Nanobody substitutions at the C-terminal face of a thioredoxin

The nanobody covers a surface of Companilactobacillus thioredoxin formed by a strand, the neighboring loops and the C-terminal helix. Aromatic and aliphatic side chains lie here alongside polar groups and exposed backbone. All structures and outcomes described are predictions from a model, and none rests on a binding measurement.

Target sequence: MMNVLKNLTTENFSQKNETGINLLSFSKDWCAQCYTQQPILEQAAEKYRERIHFYQINADDNVDLIKKYNVLSAPSLVVEKDGRAVYDVAGFLDQEQLESIIAYYL

Starting nanobody: QVQLVESGGGLVQAGGSLRLSCAASGRTDSIDAMGWFRQAPGKEREFVAAIYWKVGLTYYADSVKGRFTISRDNAKNTVYLQMNSLKPEDTAVYYCAARERKSSDVLDESGYDYWGQGTQVTVSS

Co-folded model of the target and the binder:
Amino acid sequence: MMNVLKNLTTENFSQKNETGINLLSFSKDWCAQCYTQQPILEQAAEKYRERIHFYQINADDNVDLIKKYNVLSAPSLVVEKDGRAVYDVAGFLDQEQLESIIAYYL
Amino acid sequence: QVQLVESGGGLVQAGGSLRLSCAASGRTDSIDAMGWFRQAPGKEREFVAAIYWKVGLTYYADSVKGRFTISRDNAKNTVYLQMNSLKPEDTAVYYCAARERKSSDVLDESGYDYWGQGTQVTVSS
Repeated sequence: MMNVLKNLTTENFSQKNETGINLLSFSKDWCAQCYTQQPILEQAAEKYRERIHFYQINADDNVDLIKKYNVLSAPSLVVEKDGRAVYDVAGFLDQEQLESIIAYYL
Repeated sequence: QVQLVESGGGLVQAGGSLRLSCAASGRTDSIDAMGWFRQAPGKEREFVAAIYWKVGLTYYADSVKGRFTISRDNAKNTVYLQMNSLKPEDTAVYYCAARERKSSDVLDESGYDYWGQGTQVTVSS
């Protein structure tokens, strides 16, 4: 399965999409819930790849982005609309929960 | 500037049901989630359930999944906890809590800014 989530880092942040809907997924190393979260995110990224840009951020490696988005724990999700954060949620999201967030913002 | 008032607690036999209510008043427009926590005698307070106000996501402690349902009534600024199939282990003081927008896990009680005084739920065998 191809990885449809784009890695976002402090170094490439300026290349982030700035129009429409982005989903930014924050994870960290040695995070059991992050491992369980990954296939759910990948499924959604494949389903919505024509409408939503999916990014993944390693919180251990990108402290500036953690501060920018005020992310306190992993896993976390931030929804952006036209480059501005409009929603965030901390903790594991099952498939139905993730779909509910997507449906709300599309 | 937010006040929370719980109601609906009481004594019920095992297998029974209760519905708790939590009415919020004051400056409620900054609240992004409300939840229920409980504390049994001699134990630490624990998460029970929470609901996000905007999207309506719900979360439950494993011990109550399938038995408890959290819901909201936006017109009344009220959240409800429907508790079915009650067990003696559910006996506790139940606290309503509300939080302003944060990045922390909604299960984390330290992220909640406002707390009610609690309502006793006692489940007899």

Numbering runs sequentially along each chain rather than by an antibody scheme, and substitutions always refer to the binder. At the start, the binder's CDR2 loop lies against the target's final helix and strand, while CDR3 reaches the target's Asp88 and the loop around Asn70. Each design is built from the best design so far and compared with it.

Design 1. Leu57Arg + Ser104Thr + Asp105Gly underperforms the starting nanobody in silico. In CDR2, Leu57 rests against the target's Gln97 and Ile101, while Ser104 and Asp105 of CDR3 only graze the target. The variant cannot be placed reliably. A charge beside a hydrophobic helix residue may be costly, but the substitutions are not tested separately.

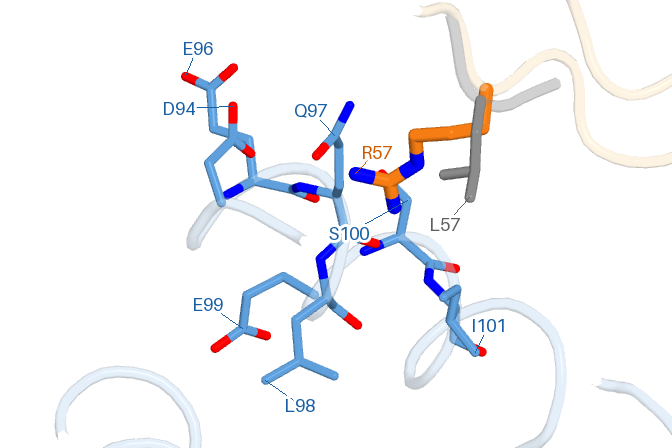
Leu57Arg overlaid on the earlier pose near target Gln97 and Ile101, with the old side chain in gray, the new one in orange and target residues in blue. The close-ups each come from a single predicted structure, whose polar contacts are dashed; some don't hold up in repeat predictions, and the text doesn't count them.

Design 2. The CDR3 combination Lys102Phe + Ser103Asp + Leu107Tyr is computed to be unfavorable. Ser103 originally hydrogen-bonds to the backbone of the target's Asn70 and contacts its Val71 and Leu72, whereas Lys102 and Leu107 make little or no contact. The new binding geometry is uncertain. One possible liability is the added negative charge near the target's Asp88.

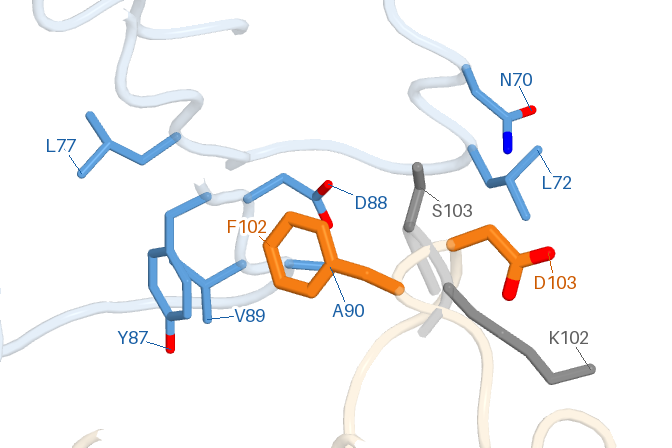
Ser103Asp and Lys102Phe overlaid on the earlier pose, with target Asn70, Leu72 and Asp88.

Design 3. Lys102Phe + Ser104Ile + Asp105Gly also underperforms in silico. All the replaced residues sit at the fringe of the interface, brushing the target around Asp88 and Ala90. Adding hydrophobic bulk and a flexible glycine yields no dependable model of the complex, and the slight original contacts do not explain why.

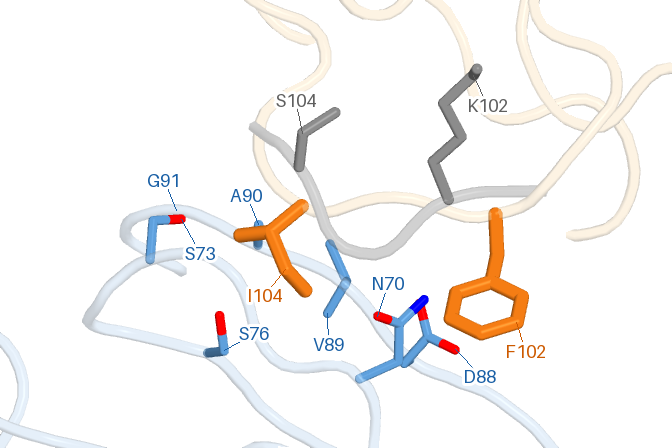
Ser104Ile and Lys102Phe overlaid on the earlier pose, with target Asp88, Val89 and Ala90.

Design 4. Lys54Met is computed to be unfavorable. This CDR2 lysine lies against the target's Tyr104 and hydrogen-bonds to its Tyr105. Methionine has a similar reach but no polar tip, and the variant's position is unresolved. The site may prefer a side chain able to interact with tyrosine hydroxyls as well as rings.

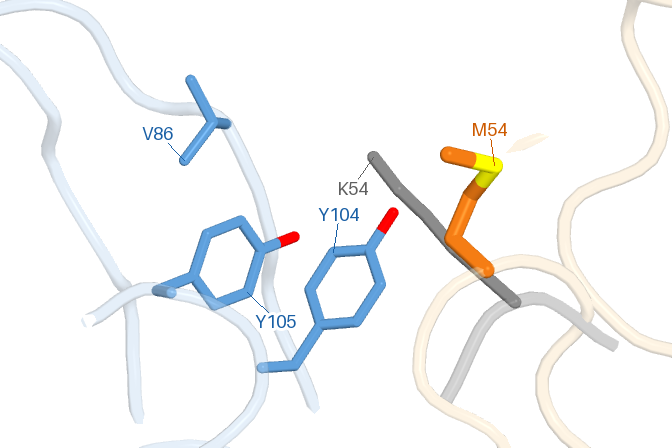
Lys54Met beside target Val86, Tyr104 and Tyr105.

Design 5. With Leu57Met, the nanobody underperforms in silico. Leucine's contacts with the target's Gln97 and Ile101 give way to an uncertain pose. Both side chains are hydrophobic, so shape probably matters: a branched residue may fit this helix surface better than a longer, flexible one.

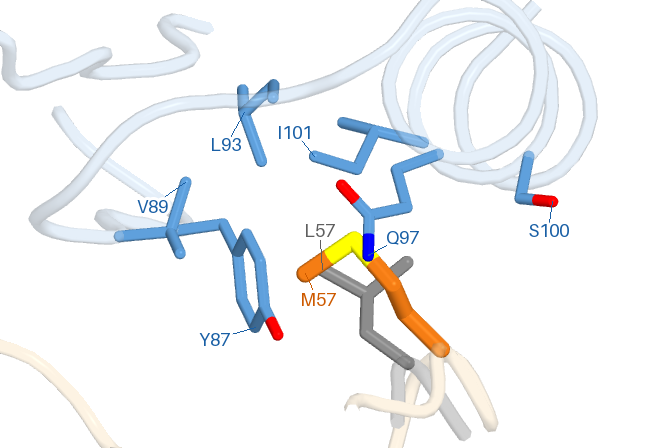
Lys102 aside, this close-up shows Leu57Met near target Gln97, Ser100 and Ile101.

Design 6. Lys102Phe on its own is computed to be unfavorable. The lysine only skims the target's Asp88, yet with phenylalanine the model finds no reliable placement. A positive charge may help near that carboxylate even without close contact. This substitution could also contribute to the results of designs 2 and 3.

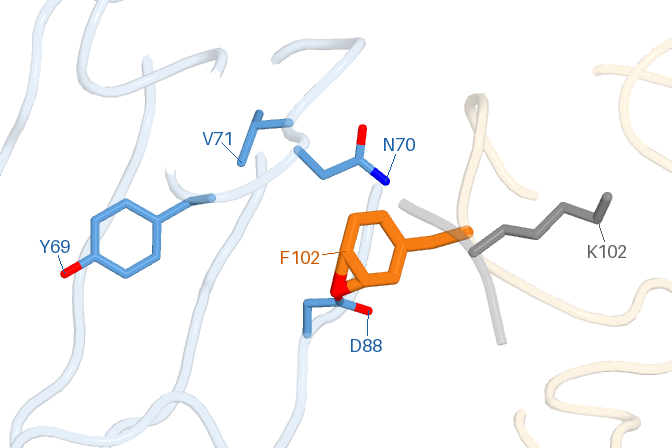
Lys102Phe near target Asn70 and Asp88.

Design 7. Ser103Lys outperforms the starting nanobody in silico. Serine's hydrogen bond to the backbone of the target's Asn70 is lost, as is its contact with Val71. Lysine instead lies along the target's Asn70, Leu72 and Asp88 and forms a salt bridge with Asp88, which already pairs with the binder's Arg101. A long carbon chain ending in a positive charge appears to suit this partly hydrophobic, partly acidic site. Lys103 is carried forward.

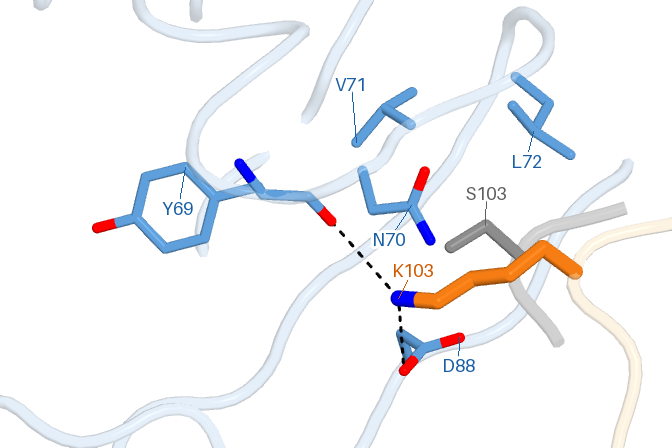
Ser103Lys with target Asn70, Leu72 and Asp88.

Design 8. Val55Met + Thr58Leu + Arg101Asn underperforms the best design so far by a wide margin in silico. In CDR2, Val55 nestles among the target's Tyr87, Ser100, Ile101 and Tyr104, and Thr58 makes a backbone hydrogen bond with its Gln97. The variant has no well-defined pose. Crowding at the valine site and loss of the binder's Arg101 salt bridge are both plausible causes.

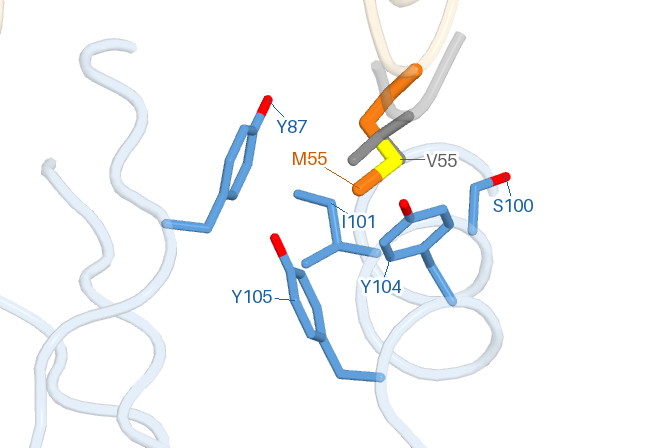
Val55Met among target Tyr87, Ile101 and Tyr104.

Design 9. Lys54Glu + Arg101Lys + Ser104Pro is computed to be strongly unfavorable. The substitutions reverse the charge facing the target's Tyr104 and Tyr105, alter a salt-bridge partner of its Asp88, and constrain the CDR3 backbone. With no trustworthy structure for the variant, their effects cannot be separated.

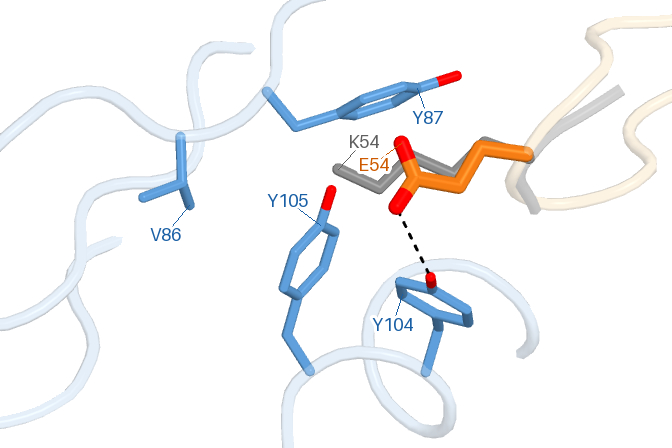
Lys54Glu near target Tyr87, Tyr104 and Tyr105.

Design 10. Thr58Ser + Tyr59Leu + Ser104Gly underperforms markedly in silico. The CDR2 residue Tyr59 hydrogen-bonds to the backbone of the target's Phe92 and rests on its Gln97. Leucine lacks both the ring and the hydroxyl, while serine and glycine may loosen their loops. The model leaves this variant's orientation in doubt.

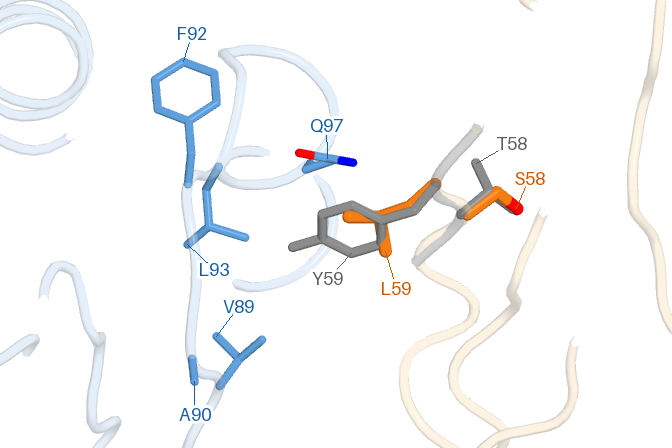
Tyr59Leu and Thr58Ser overlaid on the earlier pose, with target Phe92, Leu93 and Gln97.

Design 11. For Lys54Arg + Val55Ala + Asp105Ser, the computed effect is highly unfavorable. Arginine preserves the charge beside the target's Tyr104, but alanine would fill less of the space between its Tyr87 and Ile101, and serine removes a charge from the edge of CDR3. No stable placement emerges, so lost hydrophobic packing is only one candidate explanation.

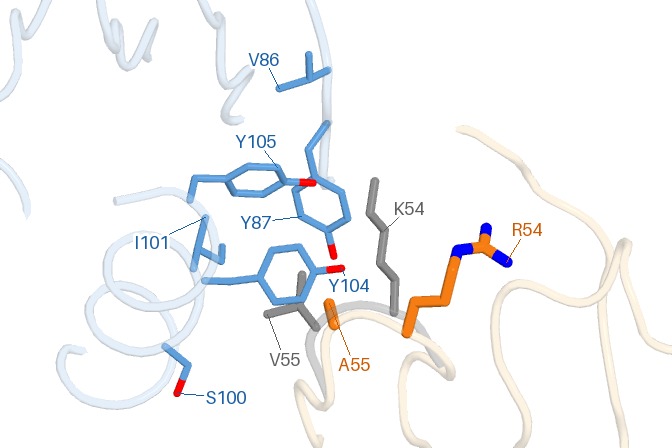
Val55Ala and Lys54Arg overlaid on the earlier pose, with target Tyr87, Ile101, Tyr104 and Tyr105.

Design 12. Tyr52Phe underperforms in silico. This CDR2 tyrosine leans on the target's Val89, a contact that phenylalanine should also be able to make, yet the variant is not placed with confidence. The deleted hydroxyl has no identified partner on the target, so the contacts leave the result unexplained.

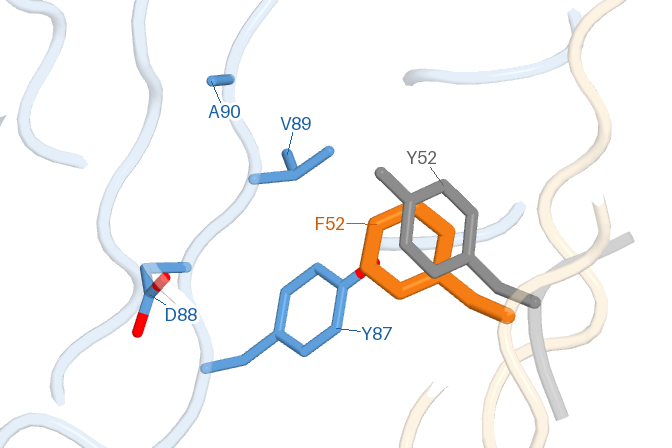
Tyr52Phe beside target Tyr87 and Val89.

Design 13. Asp105Glu is computed to be favorable. Aspartate scarcely reaches the target's Ala90 and Gly91, whereas glutamate, longer by a methylene group, settles against both. With the charge unchanged, the benefit probably comes from reach. Although the binder's Val55 loses contact with the target's Ser100, Glu105 joins Lys103 in the best design so far.

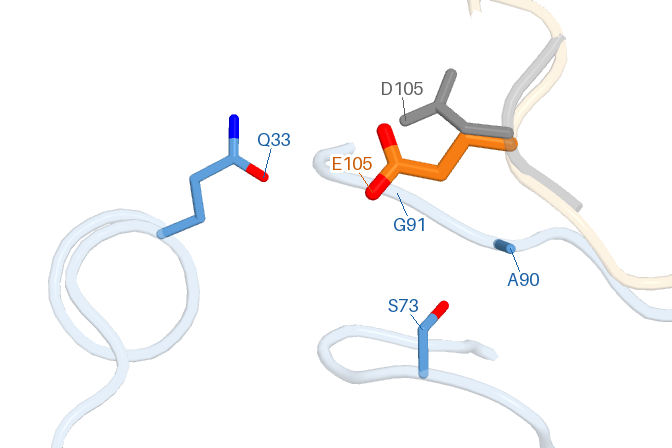
Asp105Glu with target Ser73, Ala90 and Gly91.

Design 14. Tyr52Phe + Tyr59Asn + Ser104Asp underperforms substantially in silico. It repeats the substitution of design 12, removes the ring lying on the target's Gln97, and adds a charge near its Leu72 and Ala90. The resulting complex is too uncertain to show which change matters most.

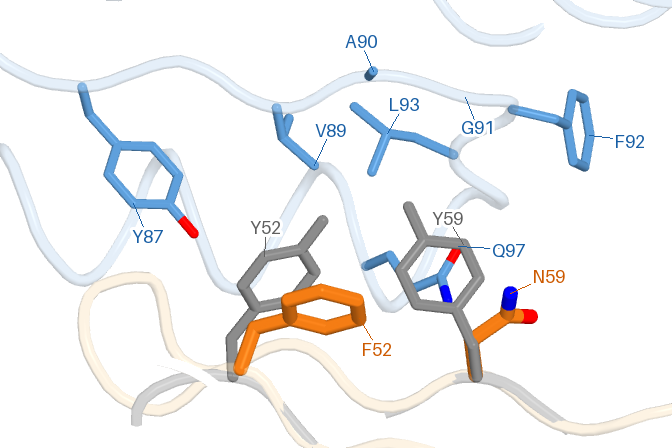
Tyr59Asn and Tyr52Phe overlaid on the earlier pose, with target Val89, Phe92 and Gln97.

Design 15. Tyr59Ser alone is computed to be strongly unfavorable. Serine retains a hydroxyl but loses the hydrogen bond to the backbone of the target's Phe92 and hardly meets its Gln97. Elsewhere, the binder's Lys54 shifts its hydrogen bond from the target's Tyr105 to the backbone of Val86. A large side chain seems necessary at position 59 to span the gap and seat CDR2.

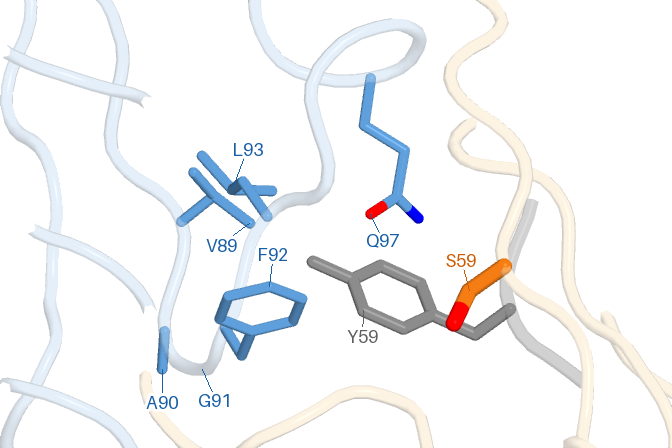
Tyr59Ser near target Phe92, Leu93 and Gln97.

Design 16. Thr58Tyr is computed to be roughly neutral. The hydrogen bond to the target's Gln97 survives, as expected for one made through the backbone, and the ring adds no contact. The binder's Lys54 and Arg101 now touch the target's Tyr87, and Leu57 reaches its Val89, but Val55 loses the target's Ile101. Threonine is retained.

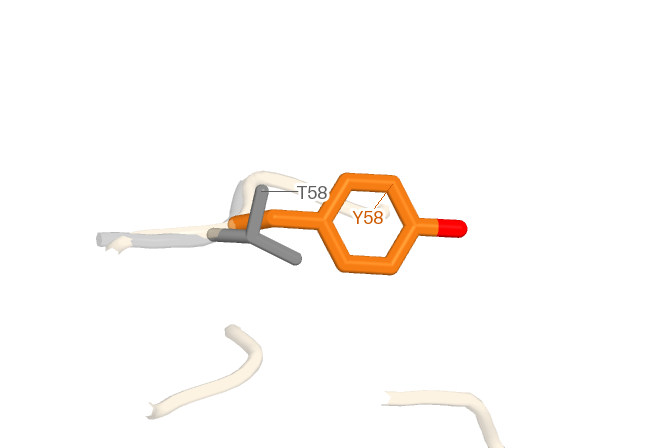
Thr58Tyr, with no target residue near enough to be drawn.

Design 17. Leu57Tyr + Thr58Gly + Tyr59Ile underperforms heavily in silico. These consecutive CDR2 residues all meet the target's Gln97 before substitution, and afterward no clear binding mode remains. Extra bulk against the target's Ile101, a more flexible backbone and loss of the ring at position 59 could each contribute.

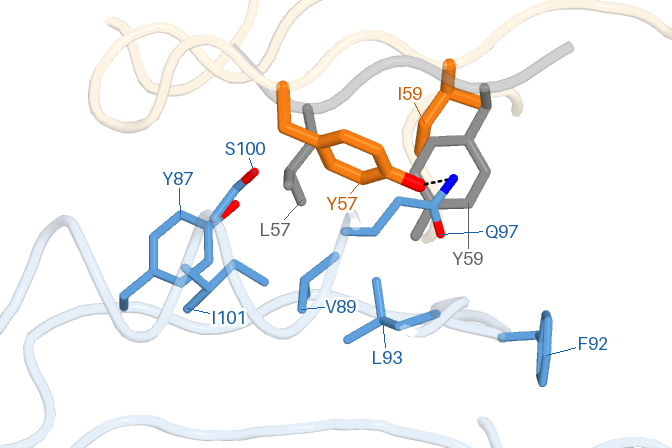
Leu57Tyr and Tyr59Ile with target Phe92, Gln97 and Ile101.

Design 18. Tyr52Met + Leu57Val + Tyr59Phe outperforms the best design so far in silico. Met52 keeps the contact with the target's Val89 and extends to its Tyr87, which the binder's Lys54 also touches. The smaller, branched Val57 still meets the target's Gln97 and Ile101. Phe59 gives up the hydrogen bond to the target's Phe92 but rests on its Leu93 and Gln97, so that bond is dispensable in this setting. Better hydrophobic fit may explain the gain, though no substitution can be credited alone. All three are carried forward.

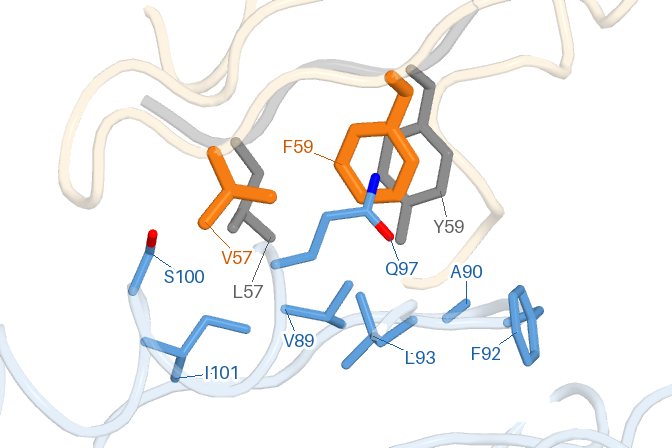
Tyr59Phe and Leu57Val with target Leu93, Gln97 and Ile101.

Design 19. Met52Tyr + Lys54His + Phe59Tyr is computed to be favorable relative to design 18, and is kept. The restored Tyr52 contacts only the target's Val89, and Tyr59 trades contact with its Leu93 for the hydrogen bond to the Phe92 backbone. His54 stays against the target's Tyr104 but loses lysine's contacts with its Tyr87 and Tyr105. Meanwhile, Asp32 in the binder's CDR1 touches and hydrogen-bonds to the target's Tyr87, and Arg101 gains a hydrogen bond to the backbone of the target's Val86. These polar contacts may account for the gain, but the substitutions' separate contributions are unknown.

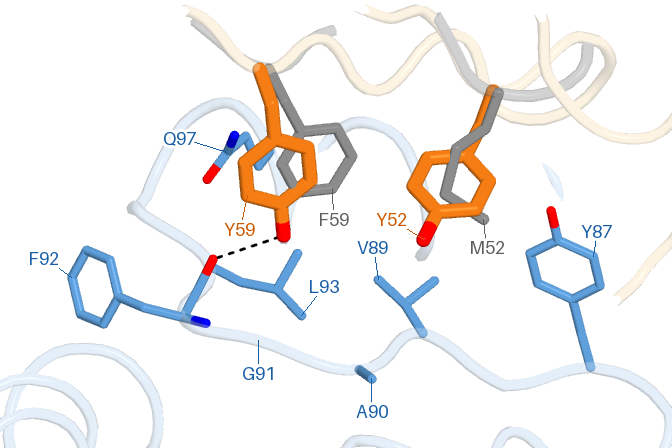
Phe59Tyr and Met52Tyr with target Tyr87, Val89, Phe92 and Gln97.

Design 19 is the best overall and far outperforms the starting nanobody in silico, although its interface is predicted with only moderate confidence. It differs from the start by Lys54His + Leu57Val + Ser103Lys + Asp105Glu.

Final nanobody: QVQLVESGGGLVQAGGSLRLSCAASGRTDSIDAMGWFRQAPGKEREFVAAIYWHVGVTYYADSVKGRFTISRDNAKNTVYLQMNSLKPEDTAVYYCAARERKKSEVLDESGYDYWGQGTQVTVSS

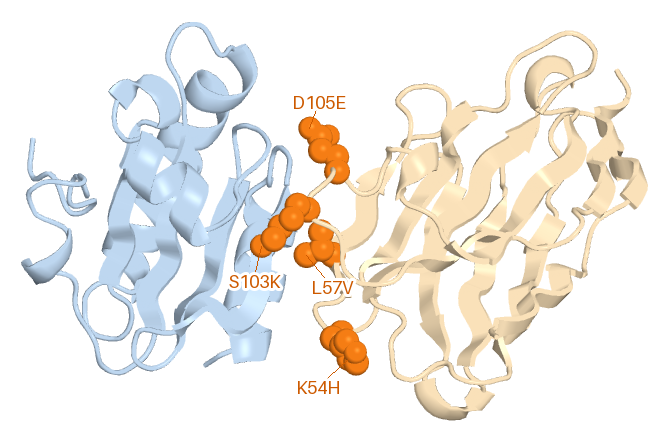
The final complex, with the target in pale blue, the binder in pale orange and side chains that differ from the start as orange spheres.

Against the target's helix and adjacent strand, the predictions favor compact, branched hydrophobic residues at binder positions 55 and 57, covering the target's Tyr87, Ile101 and Gln97. Binder position 59 appears to need an aromatic ring on the target's Gln97, with tyrosine also bonding to the Phe92 backbone. At position 54, a polar side chain that can lie against the target's Tyr104, such as histidine or lysine, appears suitable. The binder's Tyr52 covers the target's Val89, its Asp32 bonds to the target's Tyr87, and its position 58 contributes through the backbone.

In CDR3, the predictions favor positive charge around the target's Asp88, supplied by Arg101 and Lys103, and glutamate's reach at position 105 toward the target's Ala90 and Gly91. They argue against shrinking binder position 59 to serine, placing methionine at 54 or 57, and placing phenylalanine at 52 or 102. Substitutions seen only in unfavorable combinations remain individually unresolved.